# Shaping a minibinder against a DUF177 protein

A tyrosine flanked by two prolines marks one loop of the target, a DUF177 domain-containing protein from Alphaproteobacteria. The starting design, a helical binder of 69 residues, lies against this loop and the neighbouring helices and strands. All structures and binding outcomes here are computed, not measured.

Target sequence: MSSLTCFVNIDTLTSTPHDFHLVANREEQLEIAKRLNLLFVKGVDAQLHLEKNGLIALTGRIKANIAQECVRTLVPVTQYLDINVNEFFYLASEEDKKELDLDELETAEPLEGHVLDLGEVVIQLISLNLNPYPVAPESEPIEYHDENNSSSPFDVLKKKE

Starting binder: RRRRRFLFRLFNRYYEKLPSRHRPEFEELFERFLDFIDFDDDDDDDDDDFRFFREIFKFIFQFVYNRRQ

Folding the sequences together gives this model.
Amino acid sequence: MSSLTCFVNIDTLTSTPHDFHLVANREEQLEIAKRLNLLFVKGVDAQLHLEKNGLIALTGRIKANIAQECVRTLVPVTQYLDINVNEFFYLASEEDKKELDLDELETAEPLEGHVLDLGEVVIQLISLNLNPYPVAPESEPIEYHDENNSSSPFDVLKKKE
Amino acid sequence: RRRRRFLFRLFNRYYEKLPSRHRPEFEELFERFLDFIDFDDDDDDDDDDFRFFREIFKFIFQFVYNRRQ
Repeated sequence: MSSLTCFVNIDTLTSTPHDFHLVANREEQLEIAKRLNLLFVKGVDAQLHLEKNGLIALTGRIKANIAQECVRTLVPVTQYLDINVNEFFYLASEEDKKELDLDELETAEPLEGHVLDLGEVVIQLISLNLNPYPVAPESEPIEYHDENNSSSPFDVLKKKE
Repeated sequence: RRRRRFLFRLFNRYYEKLPSRHRPEFEELFERFLDFIDFDDDDDDDDDDFRFFREIFKFIFQFVYNRRQ
């Protein structure tokens, strides 16, 4: 259970969702930090739901606690990622391609085989959601720490807008 | 392929994080970067390509963002 290693045979999927809970262990955290060029990874937790209704649909949430280098001062900056998972996959076989419309083909990822690596999907979604401009709040002399306060619903509302 | 799909997804994510006044320049730089990408080169090590793309887009983002700050 405490691992990102999760390979799913898509032939076993139905329209009834299967639930997966992936939690990165220490070795995986070190590997992710290396792969994604992060200072370190403190945690990765993914609650995922996988089902097949024509397309293979992966939904859920990824929460990641990572550190990046501040672009201005080079000090570590903790980043908390909260990623909505809404990913679609299809077999690259000719029959599956004929049943998809153009929008689904543009938004869904082709699978070259029948095995879906959920851990790899999680890592790539984190990669896509990394902050391109991490800035430490304490880079200023005065202490106003609203950016790192996860109890502020105002920041969440602005992000959703 | 996976590289092209990843690249465009990364572009869209960074584009949405930029103030709107910077978006045209970011898009222009992205299109020039596309001219240098060979999607037909089937290198088996996609992870190195993804890291490279991320570092390039991070650089372009920071360059554009800092131009007017």

The binder's first helix runs past target E109, E87 and L128, while its third reaches from target R35 to Y133. Every swap is made in the binder, and each variant is compared with the parent, the best design up to that point.

## R68->N

R68, in the binder's tail, has no lasting contact with the target. How does R68->N affect recognition?

Predicted recognition looks essentially the same, so the parent stays. Asparagine makes no steady contact either, which probably explains the indifference.

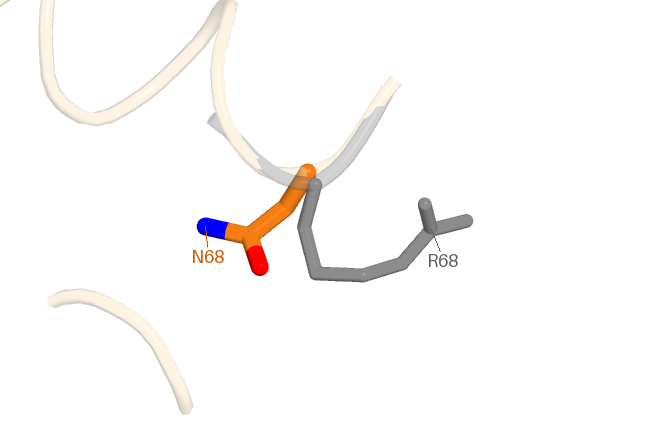
R68->N, with no target residue near enough to draw; close-ups show old side chains in gray, new ones in orange and target residues in blue. Each close-up shows one of several predicted models, with close polar atoms joined by dashes; some don't hold up in repeat predictions, and the text doesn't count them.

## F6->Y

F6, in the first helix, rests against target L128. Does F6->Y help or harm binding?

It is predicted to help, and this variant becomes the parent. Tyrosine keeps the L128 contact and hydrogen-bonds to target S127, while binder R54 gives up its own bond to that serine as the pose shifts. The added hydroxyl seems to suit a spot where a polar group adjoins a hydrophobic one.

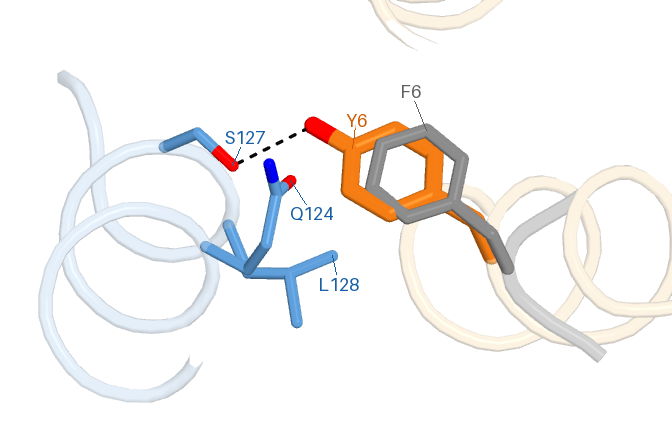
F6->Y beside target Q124, S127 and L128.

## Y6->F, F50->R and E55->I

Y6 touches target S127 and L128. In the third helix, F50 lies against target Q124 and E55 hydrogen-bonds to target N37. Would Y6->F, F50->R and E55->I leave binding unaffected?

No, predicted binding drops sharply. R50 forms a hydrogen bond to Q124, but those to S127 and N37 disappear and the binder shifts. Removing the helpful hydroxyl probably contributes, though the blame cannot be apportioned.

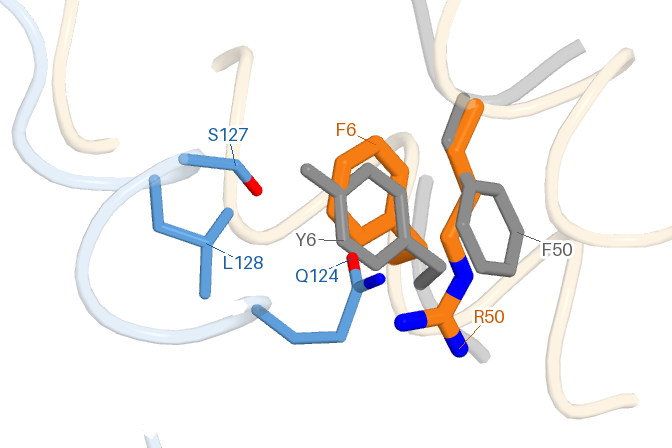
Y6->F and F50->R near target Q124, S127 and L128.

## R51->P and K58->F

In the third helix, R51 hydrogen-bonds to the backbone of target K34 and R35, and K58 leans on target P132. Do R51->P and K58->F bring a gain in affinity?

No, predicted affinity falls steeply, and no reliable binding arrangement emerges. Proline cannot donate hydrogen bonds and tends to break a helix, making it the likelier culprit.

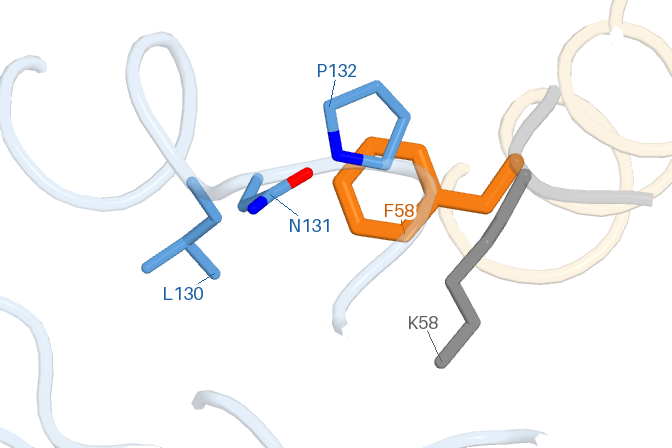
K58->F overlaid on the parent's pose, near target L130, N131 and P132.

## R9->Y and P19->A

R9, in the first helix, forms a salt bridge with target E87 and touches L128. P19 sits in a loop without steady target contact. What do R9->Y and P19->A do to recognition?

Predicted recognition suffers badly, leaving the binder's placement uncertain. Tyrosine cannot supply the charge that pairs with E87, and losing the proline might also loosen the binder's turn.

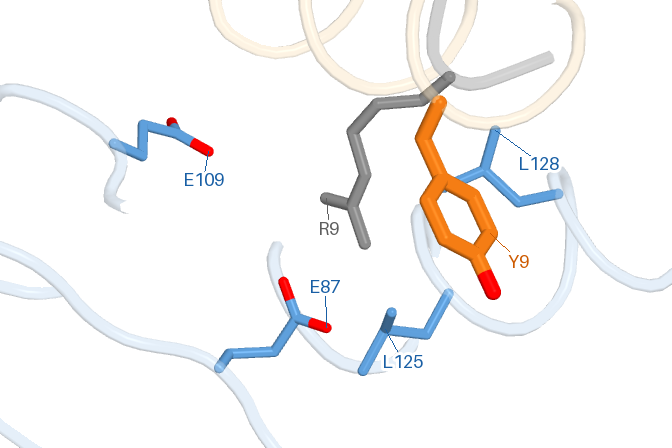
R9->Y overlaid on the parent's pose, among target E87, E109, L125 and L128.

## F50->T and R54->E

F50 meets target Q124. One helical turn along, R54 touches target L36 and S127 and hydrogen-bonds to the R35 backbone. Are F50->T and R54->E helpful or harmful?

They are very harmful in the prediction, which yields no trustworthy pose. Threonine offers less packing surface, and glutamate may put a negative charge in a partly hydrophobic patch.

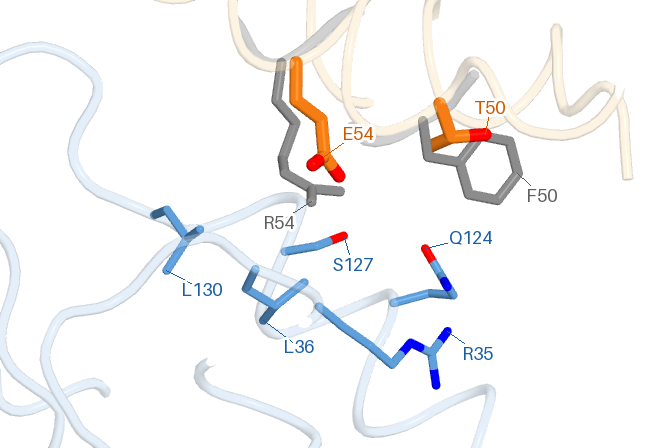
F50->T and R54->E overlaid on the parent's pose, near target R35, L36, Q124 and S127.

## F61->A

F61, in the third helix, nestles against target P132 and Y133. Is it true that F61->A makes no difference to binding?

No, modelled binding drops a long way. Alanine reaches only Y133. The binder shifts, making new contacts through L18 and Q62, but loses the hydrogen bonds from Q62 to the P132 backbone and from N66 to Y133. The phenyl ring apparently seats this whole end of the interface.

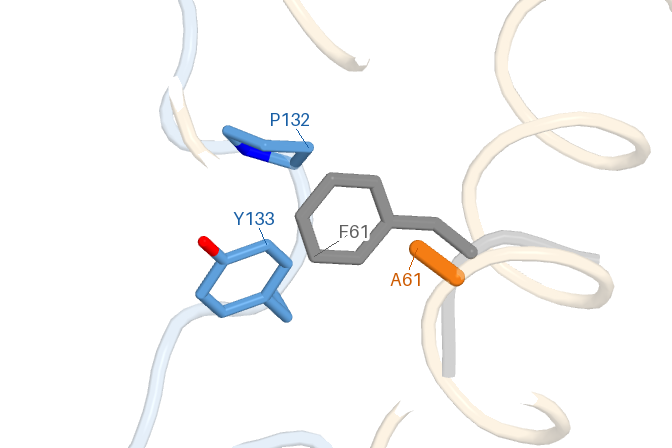
F61->A facing target P132 and Y133.

## R2->Q, L10->V and R21->S

In the first helix, R2 grazes target E109 and L10 presses on target L128. R21, in the second, has no regular target partner. Do R2->Q, L10->V and R21->S raise affinity?

No, they greatly reduce predicted affinity, and the complex cannot be modelled confidently. Valine is shorter than leucine and less suited to helices, so position 10 is a plausible, unproven cause.

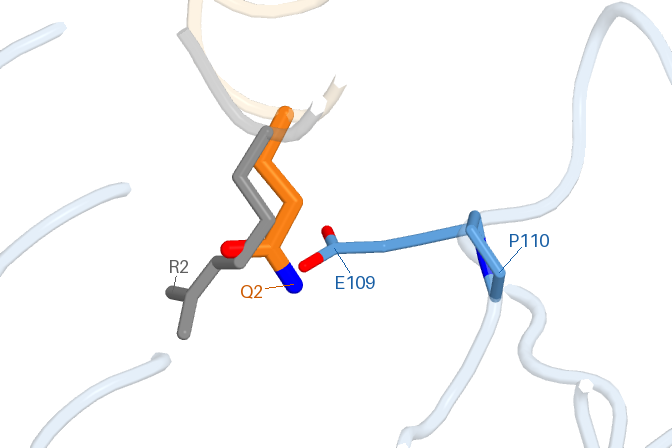
R2->Q beside target E109 and P110.

## Y6->F, R51->A and K58->E

Y6 contacts target S127 and L128, R51 the backbone of target K34 and R35, and K58 target P132. How does recognition respond to Y6->F, R51->A and K58->E?

It suffers, according to the prediction. F6 cannot hydrogen-bond to S127, A51 only brushes R35, and E58 still meets P132. Binder R54 trades its bond to R35 for bonds to L36 and S127, while E55 lets go of N37. The lost tyrosine hydroxyl is again a suspect.

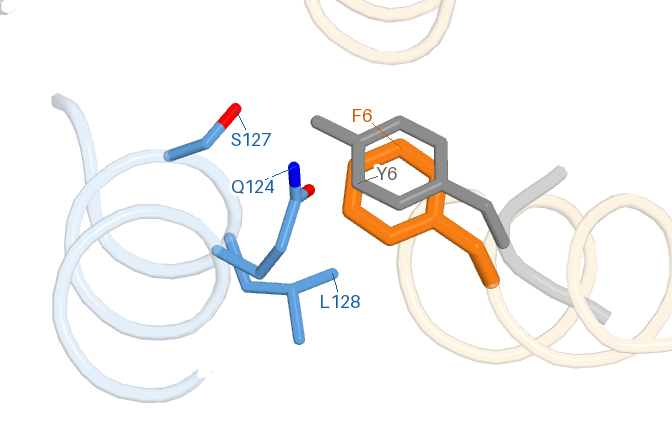
Y6->F near target Q124, S127 and L128.

## R2->I and Y6->R

R2 only skims target E109, while Y6 engages target S127 and L128. Do R2->I and Y6->R help or hurt?

They hurt predicted binding. I2 is similarly marginal, and R6 leaves both old partners to hydrogen-bond with target Q124. Binder F50 loses Q124 as the pose moves and R54 finds new contacts. A hydrogen bond elsewhere seems a poor substitute for a ring against L128.

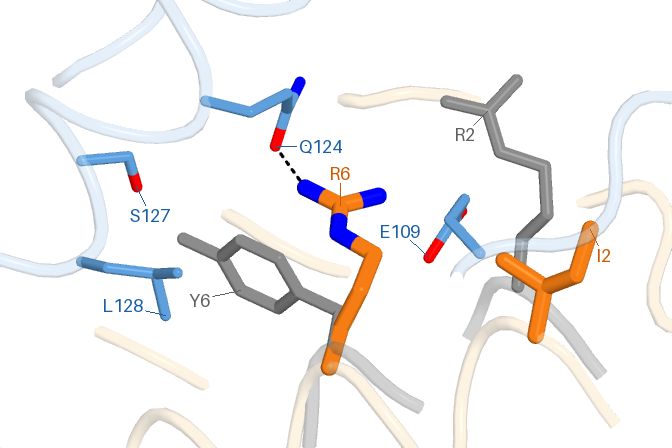
R2->I and Y6->R with target E109, Q124, S127 and L128.

## L7->A and Q62->R

L7, in the first helix, makes no consistent target contact. Q62, in the third, touches target Y133 and hydrogen-bonds to the P132 backbone. Would binding be unchanged by L7->A and Q62->R?

No, predicted binding rises, and both swaps pass into the new parent. R62 keeps both contacts and also reaches target V71, although binder E55 loses its bond to N37 in the shifted pose. Arginine's longer reach is the likely benefit, but A7, still out of contact, could act indirectly.

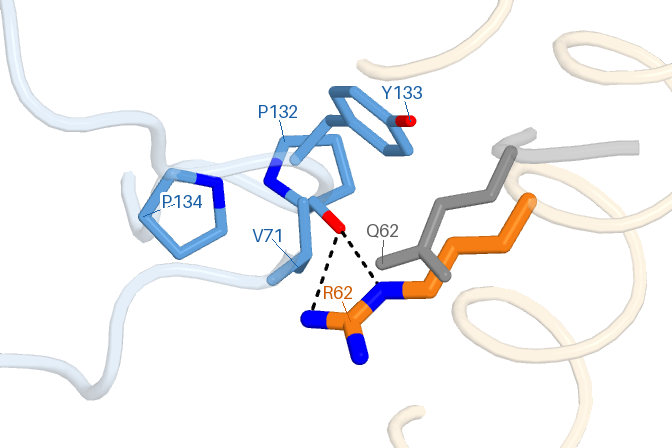
Q62->R among target V71, P132, Y133 and P134.

## D45->L, F50->M and R54->L

D45, in a loop, has no steady target partner. F50 rests on target Q124, and R54 touches target S127 and hydrogen-bonds to the R35 backbone. Do D45->L, F50->M and R54->L increase affinity?

Yes, predicted affinity improves, and this variant is the next parent. L45 meets Q124, M50 spans target L36, Q124 and S127, and L54 stays against S127. With the accompanying shift, binder R2 hydrogen-bonds to the P110 backbone and E55 regains N37. Broader nonpolar packing probably outweighs R54's lost bond, though no single swap can claim the credit.

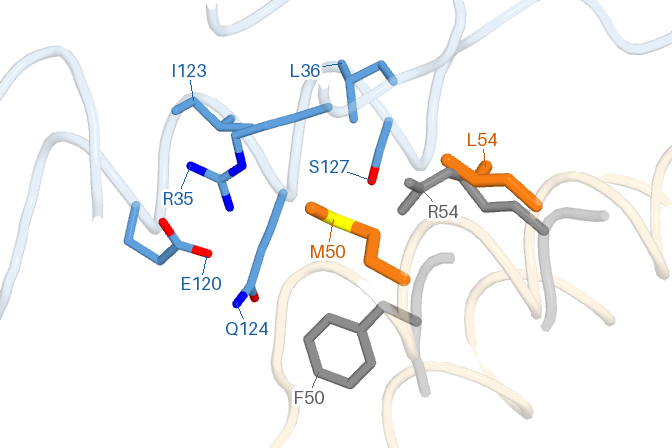
F50->M and R54->L near target R35, L36, Q124 and S127.

## R2->K and N66->D

R2 now forms a salt bridge with target E109 and bonds to the P110 backbone. N66, late in the third helix, touches and hydrogen-bonds to target Y133. What effect do R2->K and N66->D have on recognition?

Modelled recognition hardly changes, and the parent stands. The pose shifts and K2 merely touches E109, but D66 preserves both interactions with Y133, probably because it resembles asparagine in shape and accepts hydrogen bonds.

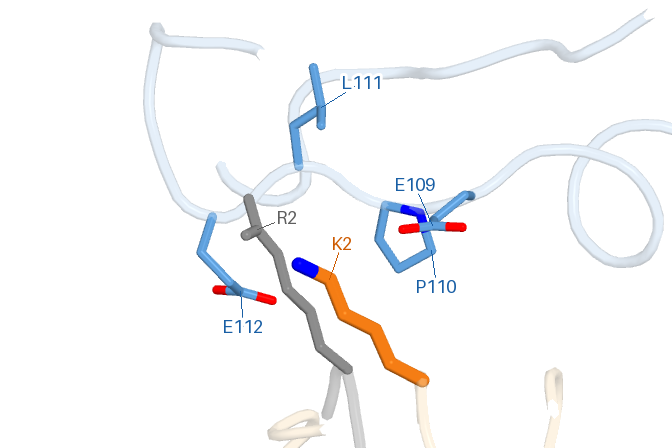
R2->K beside target E109, P110, L111 and E112.

## D47->P

D47, at the start of the third helix, forms a salt bridge with target R35 but also sits near the like-charged target E120. Does D47->P help or harm binding?

Neither, really, in the prediction, so it is not kept. P47 still touches R35, and binder R2 adds packing on P110. Losing an attraction and a repulsion together may cancel out, and helices often accept proline in their first turn.

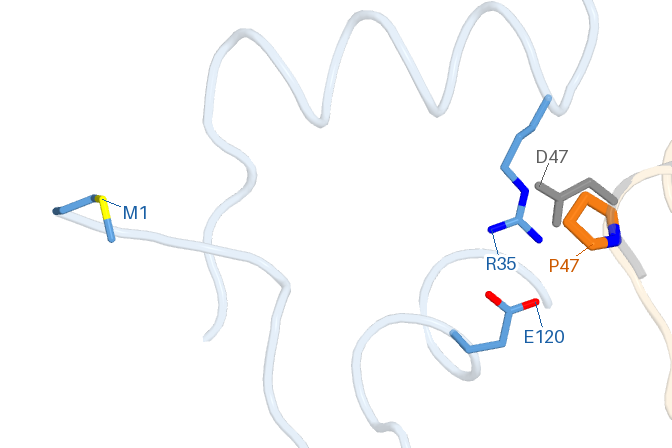
D47->P near target M1, R35 and E120.

## R2->N

R2 pairs with target E109 and the P110 backbone. Is it true that R2->N leaves binding unaffected?

Yes, predicted binding is essentially unaffected, and the parent remains. N2 simply lies against E109, and binder R1 loses its salt bridge to target E95. These peripheral polar contacts seem to contribute little.

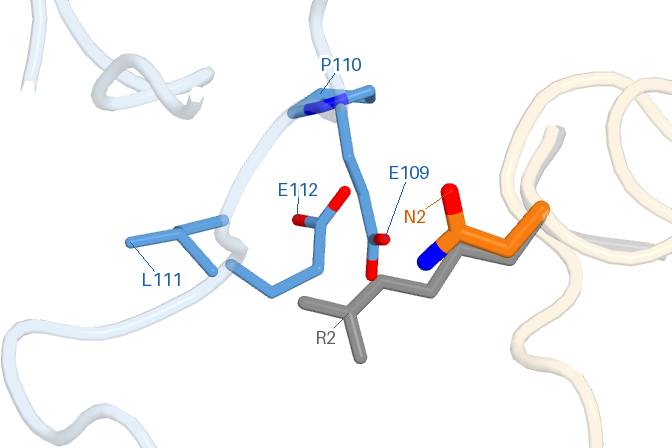
R2->N alongside target E109, P110, L111 and E112.

## K17->Q and K58->Q

K17, in the first helix, leans on target P132, which K58 only grazes from the third. Are K17->Q and K58->Q affinity-raising swaps?

No, computed affinity is about level, so neither is adopted. Q17 keeps P132, Q58 brushes target Q68, L130 and P132, and binder L54 reaches L130 as the pose adjusts. Neither positive charge appears necessary beside the uncharged proline.

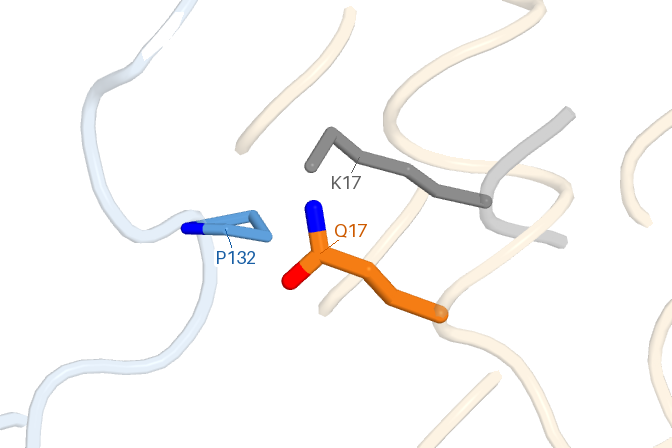
K17->Q next to target P132.

## R5->P, R9->E and M50->Y

In the first helix, R5 forms a salt bridge with target E109, touches A108 and bonds to the T107 backbone, while R9 pairs with target E87 and touches L128. M50 covers target L36, Q124 and S127. How do R5->P, R9->E and M50->Y affect recognition?

Predicted recognition suffers severely, with no dependable pose. Proline may distort the helix, glutamate would probably repel E87, and tyrosine may fit poorly where methionine flexes. Their separate effects are unknown.

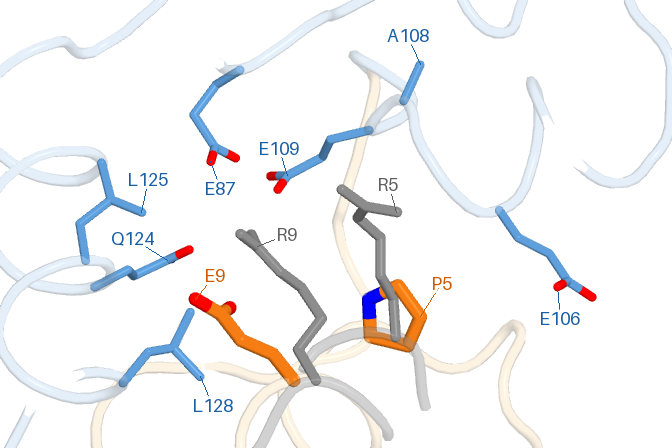
R5->P and R9->E overlaid on the parent's pose, near target E87, A108, E109 and L128.

## D49->M and E55->Q

In the third helix, D49 has no sustained target contact and E55 hydrogen-bonds to target N37. Do D49->M and E55->Q help or harm?

Neither, as far as predicted binding goes, and the parent is retained. M49 finds no steady partner and Q55 scarcely meets N37, while binder L45 loses Q124 and M50 loses S127. The contacts do not explain why these losses cost so little.

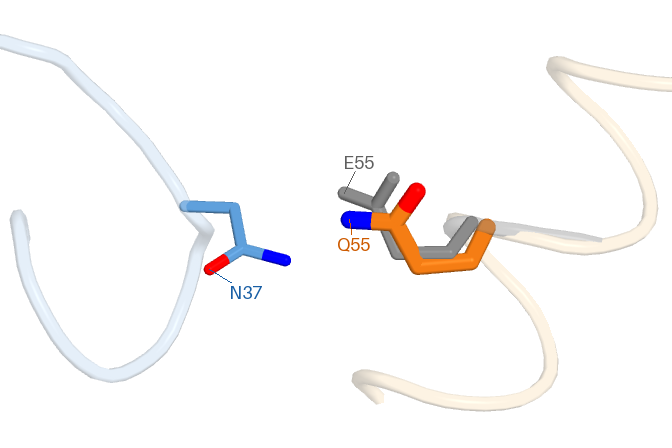
E55->Q beside target N37.

## What this target wants

The best design carries F6->Y, L7->A, D45->L, F50->M, R54->L and Q62->R. It is predicted to bind far better than the starting design, through a confidently modelled interface.

Final binder: RRRRRYAFRLFNRYYEKLPSRHRPEFEELFERFLDFIDFDDDDDLDDDDMRFFLEIFKFIFRFVYNRRQ

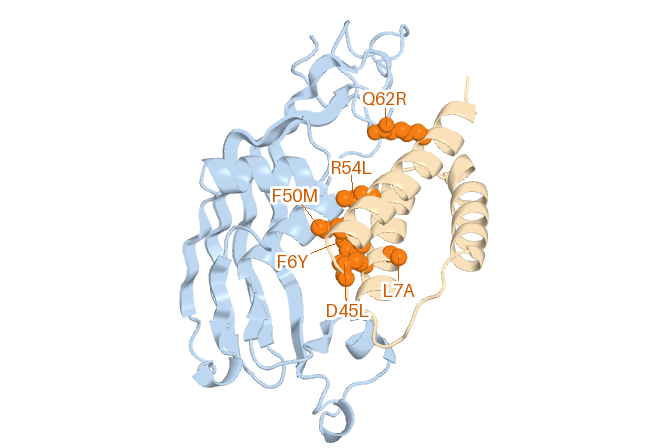
The final complex, with the target pale blue, the binder pale orange and side chains that differ from the start shown as orange spheres.

The clearest preferences, each resting on a lone swap, are for two aromatic binder residues. The predictions favor tyrosine at 6, bridging target S127 and L128, and phenylalanine at 61, against target P132 and Y133.

With support only from combined swaps, they favor a long arginine at binder position 62 reaching target V71, and flexible or branched nonpolar side chains at 45, 50 and 54 around target L36, Q124 and S127. They also suggest keeping binder L10 on target L128, and binder R5 and R9 opposite the acidic E109 and E87.

Binder positions 2, 17, 47, 49, 55, 58, 66 and 68 each tolerate at least one replacement. The predictions argue against shrinking F61 or giving up Y6 and, less certainly, against prolines inside the contact helices or negative charge at 9 and 54.